The starting design was an antibody Fv against a DUF3024 domain-containing protein from Quatrionicoccus australiensis.

Target sequence: MTLPVLIRHLAQTKIEAYCNQRLPAHLPEQVRIDIEIDGDAVTLVESRPHFQHPERWSRLPVARFCFNPASNTWTLFRPHFGPHETWLPYPAKPERDLEKLISLLDTDQTGAFWG

Starting design: VH: EVQLVQSGAEVKKPGASVKVSCKASGYIIADDATYWVRQAPGQGLEWIGEIFLLLDEINFNEKFKSRATLTVDTSTSTAYLELSSLRSEDTAVYYCARESKQFYWGQGTLVTVSS VL: DIQMTQSPSSLSASVGDRVTITCKASQNIGTKLAWFQQKPGKAPKGLIYSASWLQSGVPSRFSGSGSGTDFTLTISSLQPEDFATYYCQQDGSTPYTFGQGTKVEIK

Modelled complex:
């Protein structure tokens, strides 16, 4: 299932605003937060120049927001660093207001997102 | 804040068992893997095993599988390592750690096995 | 089991030196490698995860590189607080084995 167009645009706008606030604009080439949208999910990925080949980017997943159109809610997931990229539920209730989940991501009380 | 606090030092005779506790705070213990590592005096680090309730996983280094038991009590947020049939070569500092993006380590528990 | 072999086993260096420690896996582990620092009498401390990603609070003089079987930890300008033993660990396949350690001594 794919995100409705309006929901995708609103989510992208809010998440991009957060990412811009978190990273200083004067350092975009050193660290980036990329937003990947696939199906009903919006995934945040931290990218850094590759240590040995700075023209390449290394990718590290940070967080995932999944939208449930039936309940009109978002669920927050955290990455699991096992043999495959896996997403585990963050212990928070689904929210209609994406900003509440962005706040949890930013606070990161457990160190699951930003470490 | 994320914290792992282990039980105090133990002195045991050969053939006995020891049960080391690891109390977690700042996160839900069932939601991440807890793994156990030991370090004999003057030696390197040796992985014993892990327990991860959310994924229903318990894995061991084969060296310890017949003698080690890993459990978690979610009501007290405490992980346990029990090691039976102790020998003098089991003398070591035993550490618990939270497996996440960033590792959080307990302070260590010295177990001394001597007659 | 995946064997992790570190080189060198020990080294002596002066403050300000560039220090390089290597770790070789017995089979391809992708980027599933972590580096830890341990000072005497203390629990290990995480430095690098996923081969090249610096953990929060770790000074930028530490860096990691590699993928597959060959990995490197680099300290660009050694400081007095960096004398310690360094361990690599693969976290791609259980048991999550450690290298034997590299002791870094300050001259």

All structures and outcomes here were model predictions, untested by experiment. Binder residues are marked HC (heavy chain) or LC (light chain), and unmarked residues are the target's. Numbering is sequential along each chain.

HC CDR1 lay against R78, P91 and T110, HC CDR2 covered H80 and L88, and HC CDR3 reached L60, F81 and the terminal loop running from T110 to G115. LC W53 rested on E46, R48, S58 and L60, while LC K32 hydrogen-bonded to the G82 backbone. Each design was built on and compared with the reference, the best design up to that point.

## Design 1

The call for HC Q102K was that predicted binding went up. The glutamine had touched G115, and the longer lysine lay against G111 as well. LC S56 also gained hydrogen bonds to the G115 backbone, suggesting a better grip on the terminal loop. This became the reference.

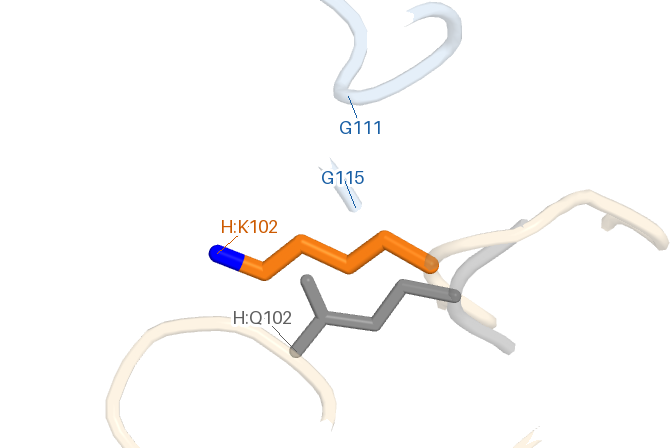
HC Q102K beside target G111 and G115, with the old side chain gray, the new one orange and target residues blue. The close-ups each come from a single predicted structure, whose polar contacts are dashed; only those that persist from model to model count as bonds in the text.

## Design 2

HC K101T with LC Y49I/S52L was predicted to bind more weakly than the reference. HC K101 had bonded to the P61 and F113 backbones and lain against F81, whereas the short threonine bonded only to A112. LC I49 lost the tyrosine's contacts with L60 and G115. LC L52 engaged R48, apparently too little to compensate.

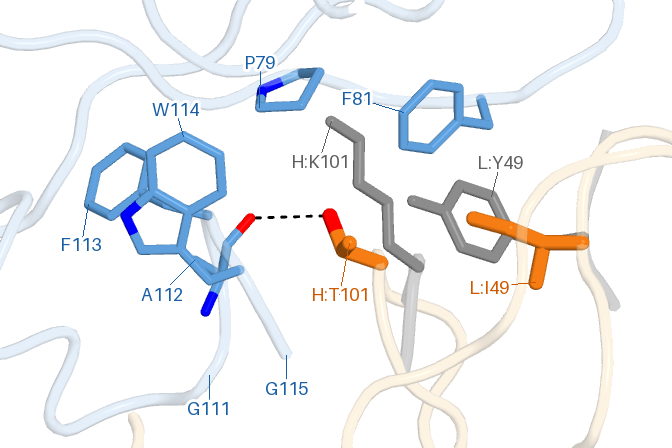
HC K101T and LC Y49I near target F81 and G111 to G115.

## Design 3

With HC D32E/L55I, the complex was expected to form about as readily. Glutamate preserved the salt bridge to R78, and isoleucine settled on L88, which leucine had only grazed. Both swaps conserved the chemistry, and neither was kept.

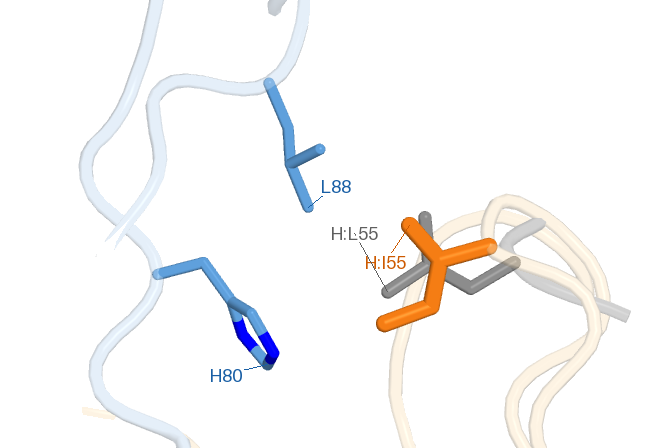
HC L55I beside target H80 and L88.

## Design 4

For LC G92P/Y96T, predicted binding went down. LC position 92 skimmed P83 either way, while LC T96 lost the tyrosine's faint contact with it. These small changes explained little, though proline may have constrained LC CDR3.

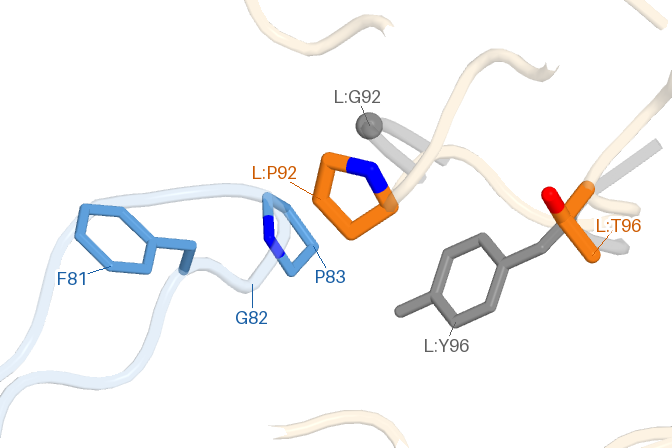
LC G92P/Y96T near target F81, G82 and P83.

## Design 5

Against the reference, LC Y49R/G92A came out stronger in the model. At framework position LC 49, tyrosine had touched L60 and G115, and arginine reached F81, an aromatic ring that can suit a cationic neighbor. LC A92 still only brushed P83. The arginine was the likelier contributor, though not isolated, and both swaps entered the reference.

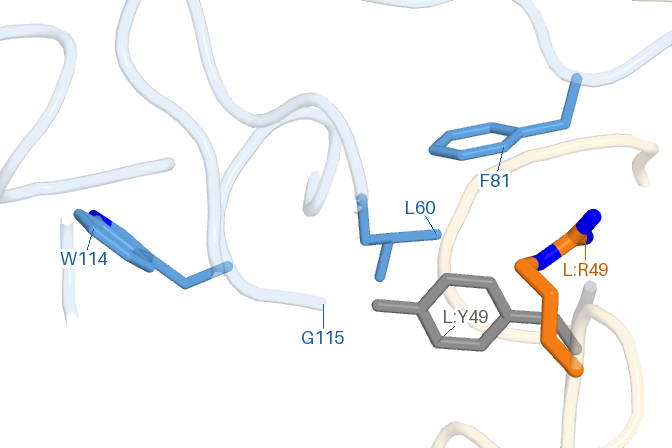
LC Y49R among target L60, F81, W114 and G115.

## Design 6

After HC F52Y/R98L, the complex was predicted to form far less readily. HC F52 had rested on H80, and HC R98 had bonded to the T110 backbone, which a leucine side chain cannot do. No reliable pose emerged, so the new contacts could not be read.

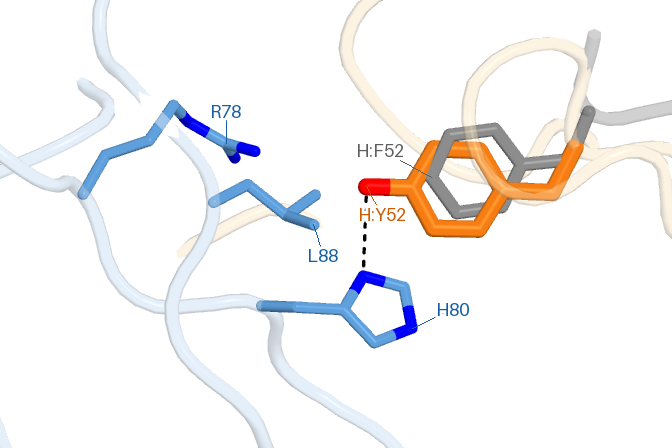
HC F52Y near target R78, H80 and L88.

## Design 7

HC E99S with LC A92F sent predicted binding down. Serine lost the glutamate's marginal contacts with H80, F81 and G82, and LC F92 hardly met P83 despite its bulk. HC K101 also lost its bond to P61 and some packing on F113, so the cost may have been indirect.

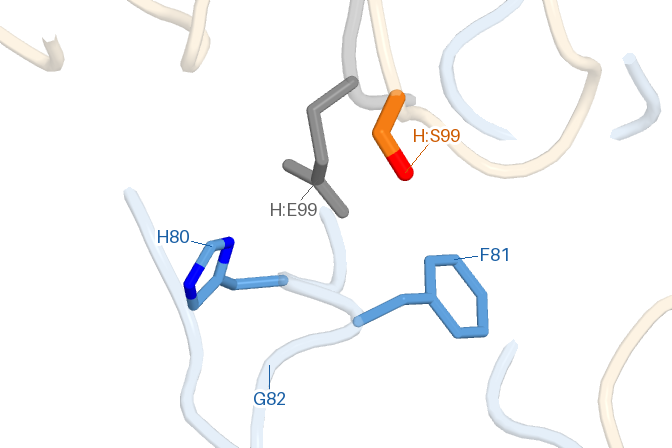
HC E99S near target H80, F81 and G82.

## Design 8

LC K32T was modelled as far weaker than the reference. The lysine had bonded to the G82 backbone, lain against P83 and formed a salt bridge with E85. Threonine held none of these, suggesting that this loop called for a long, positively charged side chain.

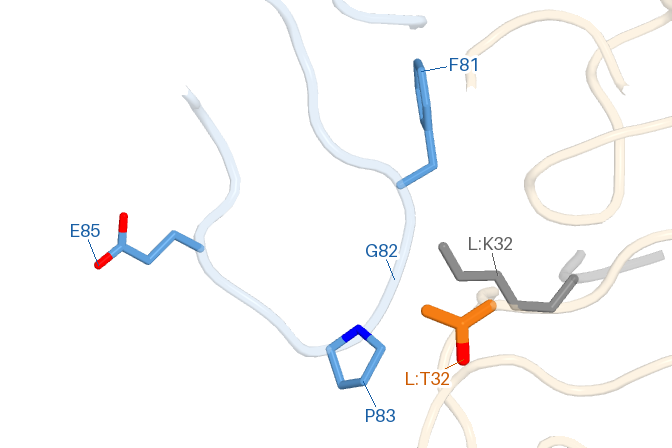
LC K32T beside target F81, G82, P83 and E85.

## Design 9

With HC R98Y, the complex was expected to form much less readily. Arginine's hydrogen bond to the T110 backbone vanished, and tyrosine found no stable contact. A rigid ring was probably a poor substitute for a flexible hydrogen-bond donor.

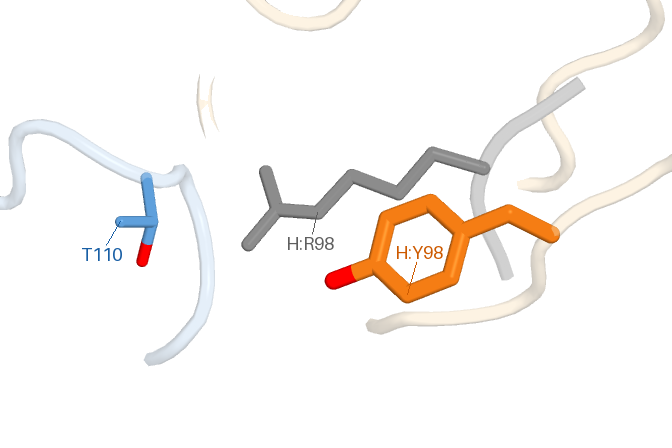
HC R98Y beside target T110.

## Design 10

The call for HC G26S was a large drop in predicted binding. Glycine had only skirted Q109 and T110, and serine made no lasting contact. However, HC I29 moved onto the target, and HC D31, HC K101 and LC S52 each lost a hydrogen bond. Glycine may have allowed a CDR1 backbone shape that serine disfavored.

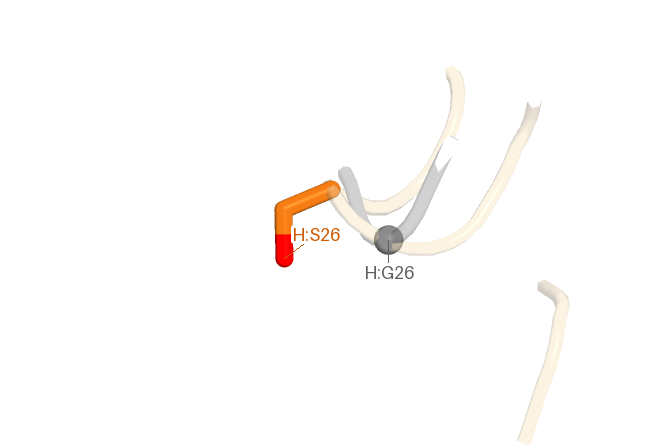
HC G26S, with no target residue close enough to draw.

## Design 11

HC D32Y/E99L was predicted to bind more strongly than the reference. HC Y32 traded the salt bridge with R78 for packing against it, plausibly a cation–π pairing. HC L99 had no stable target contact, but HC R98 gained a bond to G111 and HC F52 reached L88. Both swaps joined the reference, their separate shares unknown.

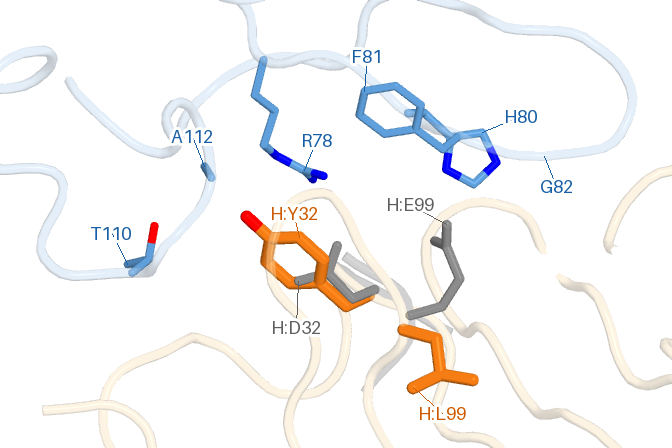
HC D32Y/E99L near target R78, H80, F81 and T110.

## Design 12

After HC F52S, the complex was predicted to form far less readily. Phenylalanine had spanned H80 and L88, and with serine the model found no dependable pose. The large nonpolar ring appeared to be an anchor.

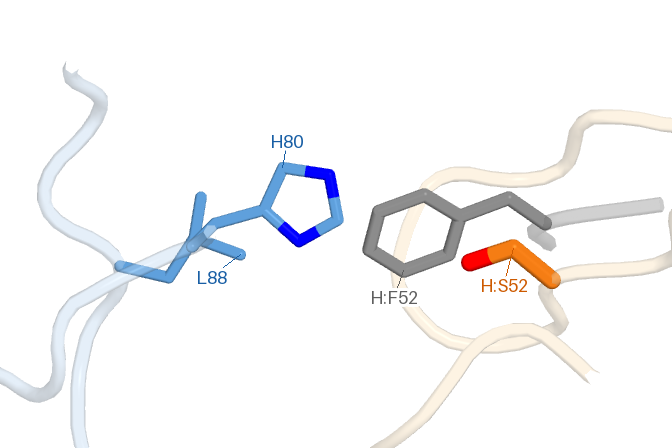
HC F52S beside target H80 and L88.

## Design 13

For HC D31Y with LC T94Y, predicted binding was about flat. HC Y31 retained the backbone bond to R78 and added P91, while LC Y94 reached P83, which threonine had not. Losses elsewhere, including the bond from HC R98 to G111, may have offset these gains. The reference stayed unchanged.

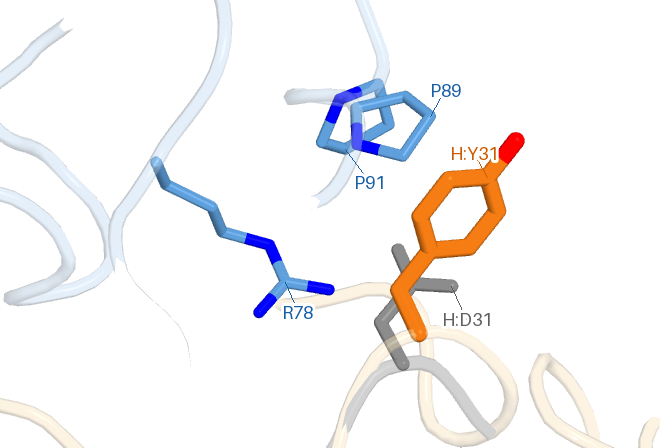
HC D31Y beside target R78, P89 and P91.

## Design 14

Set against the reference, HC D31Y/Y32D with LC Y96M was weaker in the model. HC Y31 added contacts with P91 and T110, and LC M96 touched P83 as tyrosine had. The pose shifted, however, and the restored HC D32 scarcely met R78, without its earlier salt bridge. That was consistent with tyrosine being useful at HC 32.

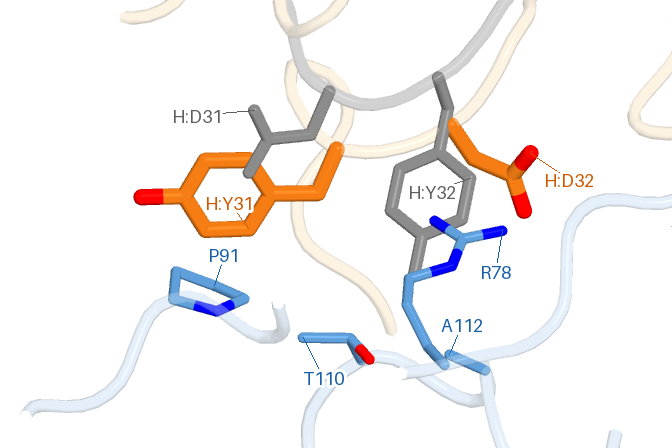
HC D31Y/Y32D near target R78, P91, T110 and A112.

## Design 15

With HC K102H/F103H, the complex was expected to form much less readily. HC H102 kept the lysine's contacts with W114 and G115 and even bonded to their backbones, but HC K101 and LC S56 each lost an interaction with G115. HC position 103 stayed clear of the target. The contacts did not explain so large a drop; lost charge or disturbed packing within the Fv were possible causes.

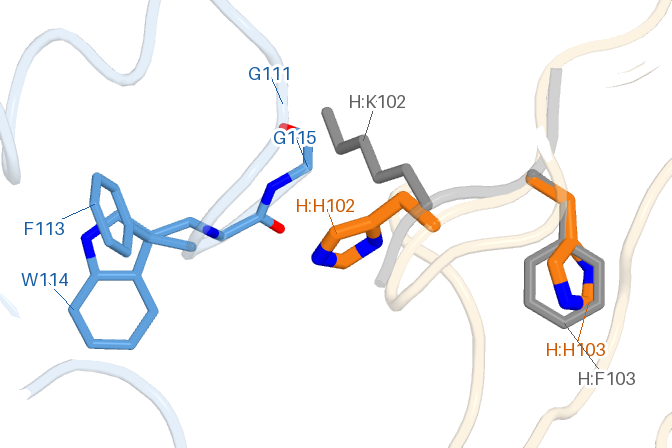
HC K102H/F103H near target G111, F113, W114 and G115.

## Design 16

HC F52H brought predicted binding sharply down. Phenylalanine had covered H80 and L88, whereas histidine ended up at T110 in a different pose. A smaller, more polar ring apparently could not hold the original patch.

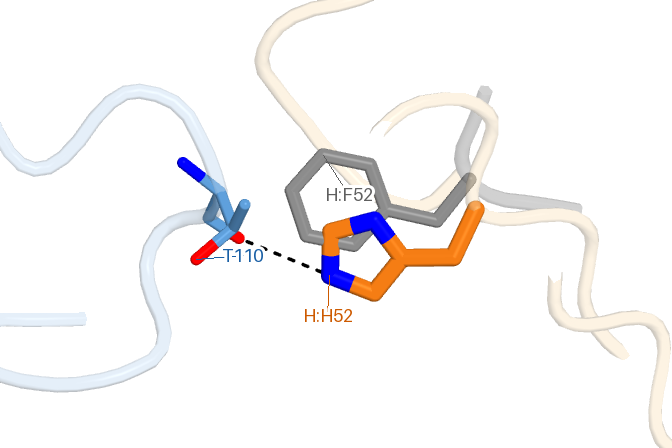
HC F52H near target T110, with the old binder laid onto the new pose.

## Design 17

HC D31Y with LC T31N/L54S was predicted to be stronger than the reference. HC Y31 kept the backbone bond to R78 and lay against P89 and P91, a common pairing of aromatic and proline rings. Neither LC position held the target before or after, though LC W53 gained a bond to S58. Since HC D31Y had not improved Designs 13 or 14, its benefit, if any, seemed to depend on the accompanying swaps. This became the reference.

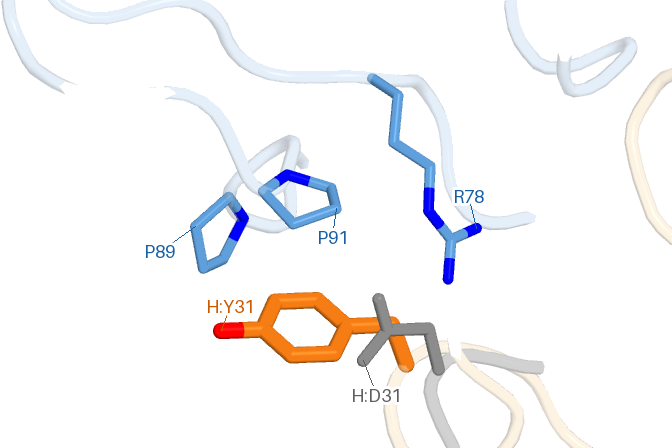
HC D31Y against target R78, P89 and P91.

## Design 18

After LC K32G/D91W, the complex was predicted to form far less readily. Both original residues had touched G82, the lysine also bonding to its backbone. Glycine made no contact and tryptophan only grazed F81. As in Design 8, losing LC K32 was a likely cause.

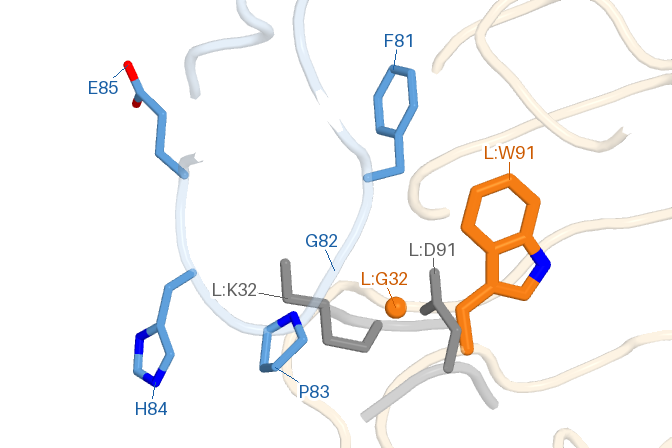
LC K32G/D91W near target F81 to E85.

## The final design

Design 17 was the best overall, with a confidently modelled interface and far better predicted binding than the start. It carried HC D31Y/D32Y/E99L/Q102K and LC T31N/Y49R/L54S/G92A.

Final sequence: VH: EVQLVQSGAEVKKPGASVKVSCKASGYIIAYYATYWVRQAPGQGLEWIGEIFLLLDEINFNEKFKSRATLTVDTSTSTAYLELSSLRSEDTAVYYCARLSKKFYWGQGTLVTVSS VL: DIQMTQSPSSLSASVGDRVTITCKASQNIGNKLAWFQQKPGKAPKGLIRSASWSQSGVPSRFSGSGSGTDFTLTISSLQPEDFATYYCQQDASTPYTFGQGTKVEIK

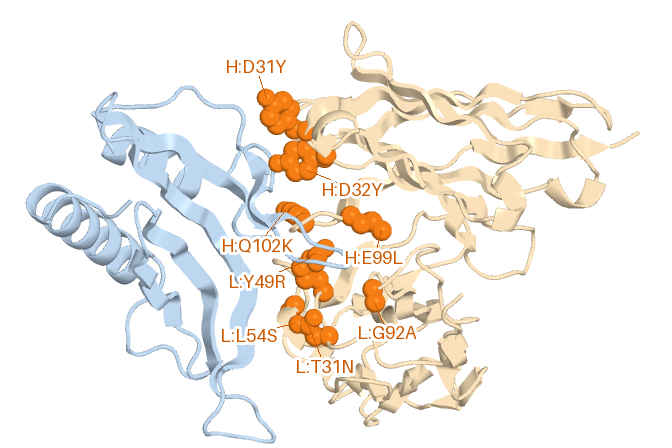
The whole final complex, with the target pale blue, the binder pale orange and side chains that differ from the start as orange spheres.

## What the target wanted

The predictions favored long, cationic side chains along the target's loops: LC K32 at G82, HC R98 at T110 and G111, HC K102 at G111 and G115, and probably HC K101 at P61 and F113. They also favored phenylalanine at HC 52, over H80 and L88, and glycine at HC 26.

Tyrosines at HC 31 and HC 32, against P89, P91 and R78, and arginine at LC 49, against L60 and F81, were favored only in combination with other swaps. LC W53 covered the strands around R48 and S58 but was never varied.

The models argued against shortening the lysines, replacing HC R98, putting a smaller or more polar residue at HC 52, or adding a side chain at HC 26. Designs with bulkier LC CDR3 residues at positions 91, 92 or 94 showed no gain, apart from the one carrying the modest LC G92A. Extra contacts alone did not ensure better predicted binding.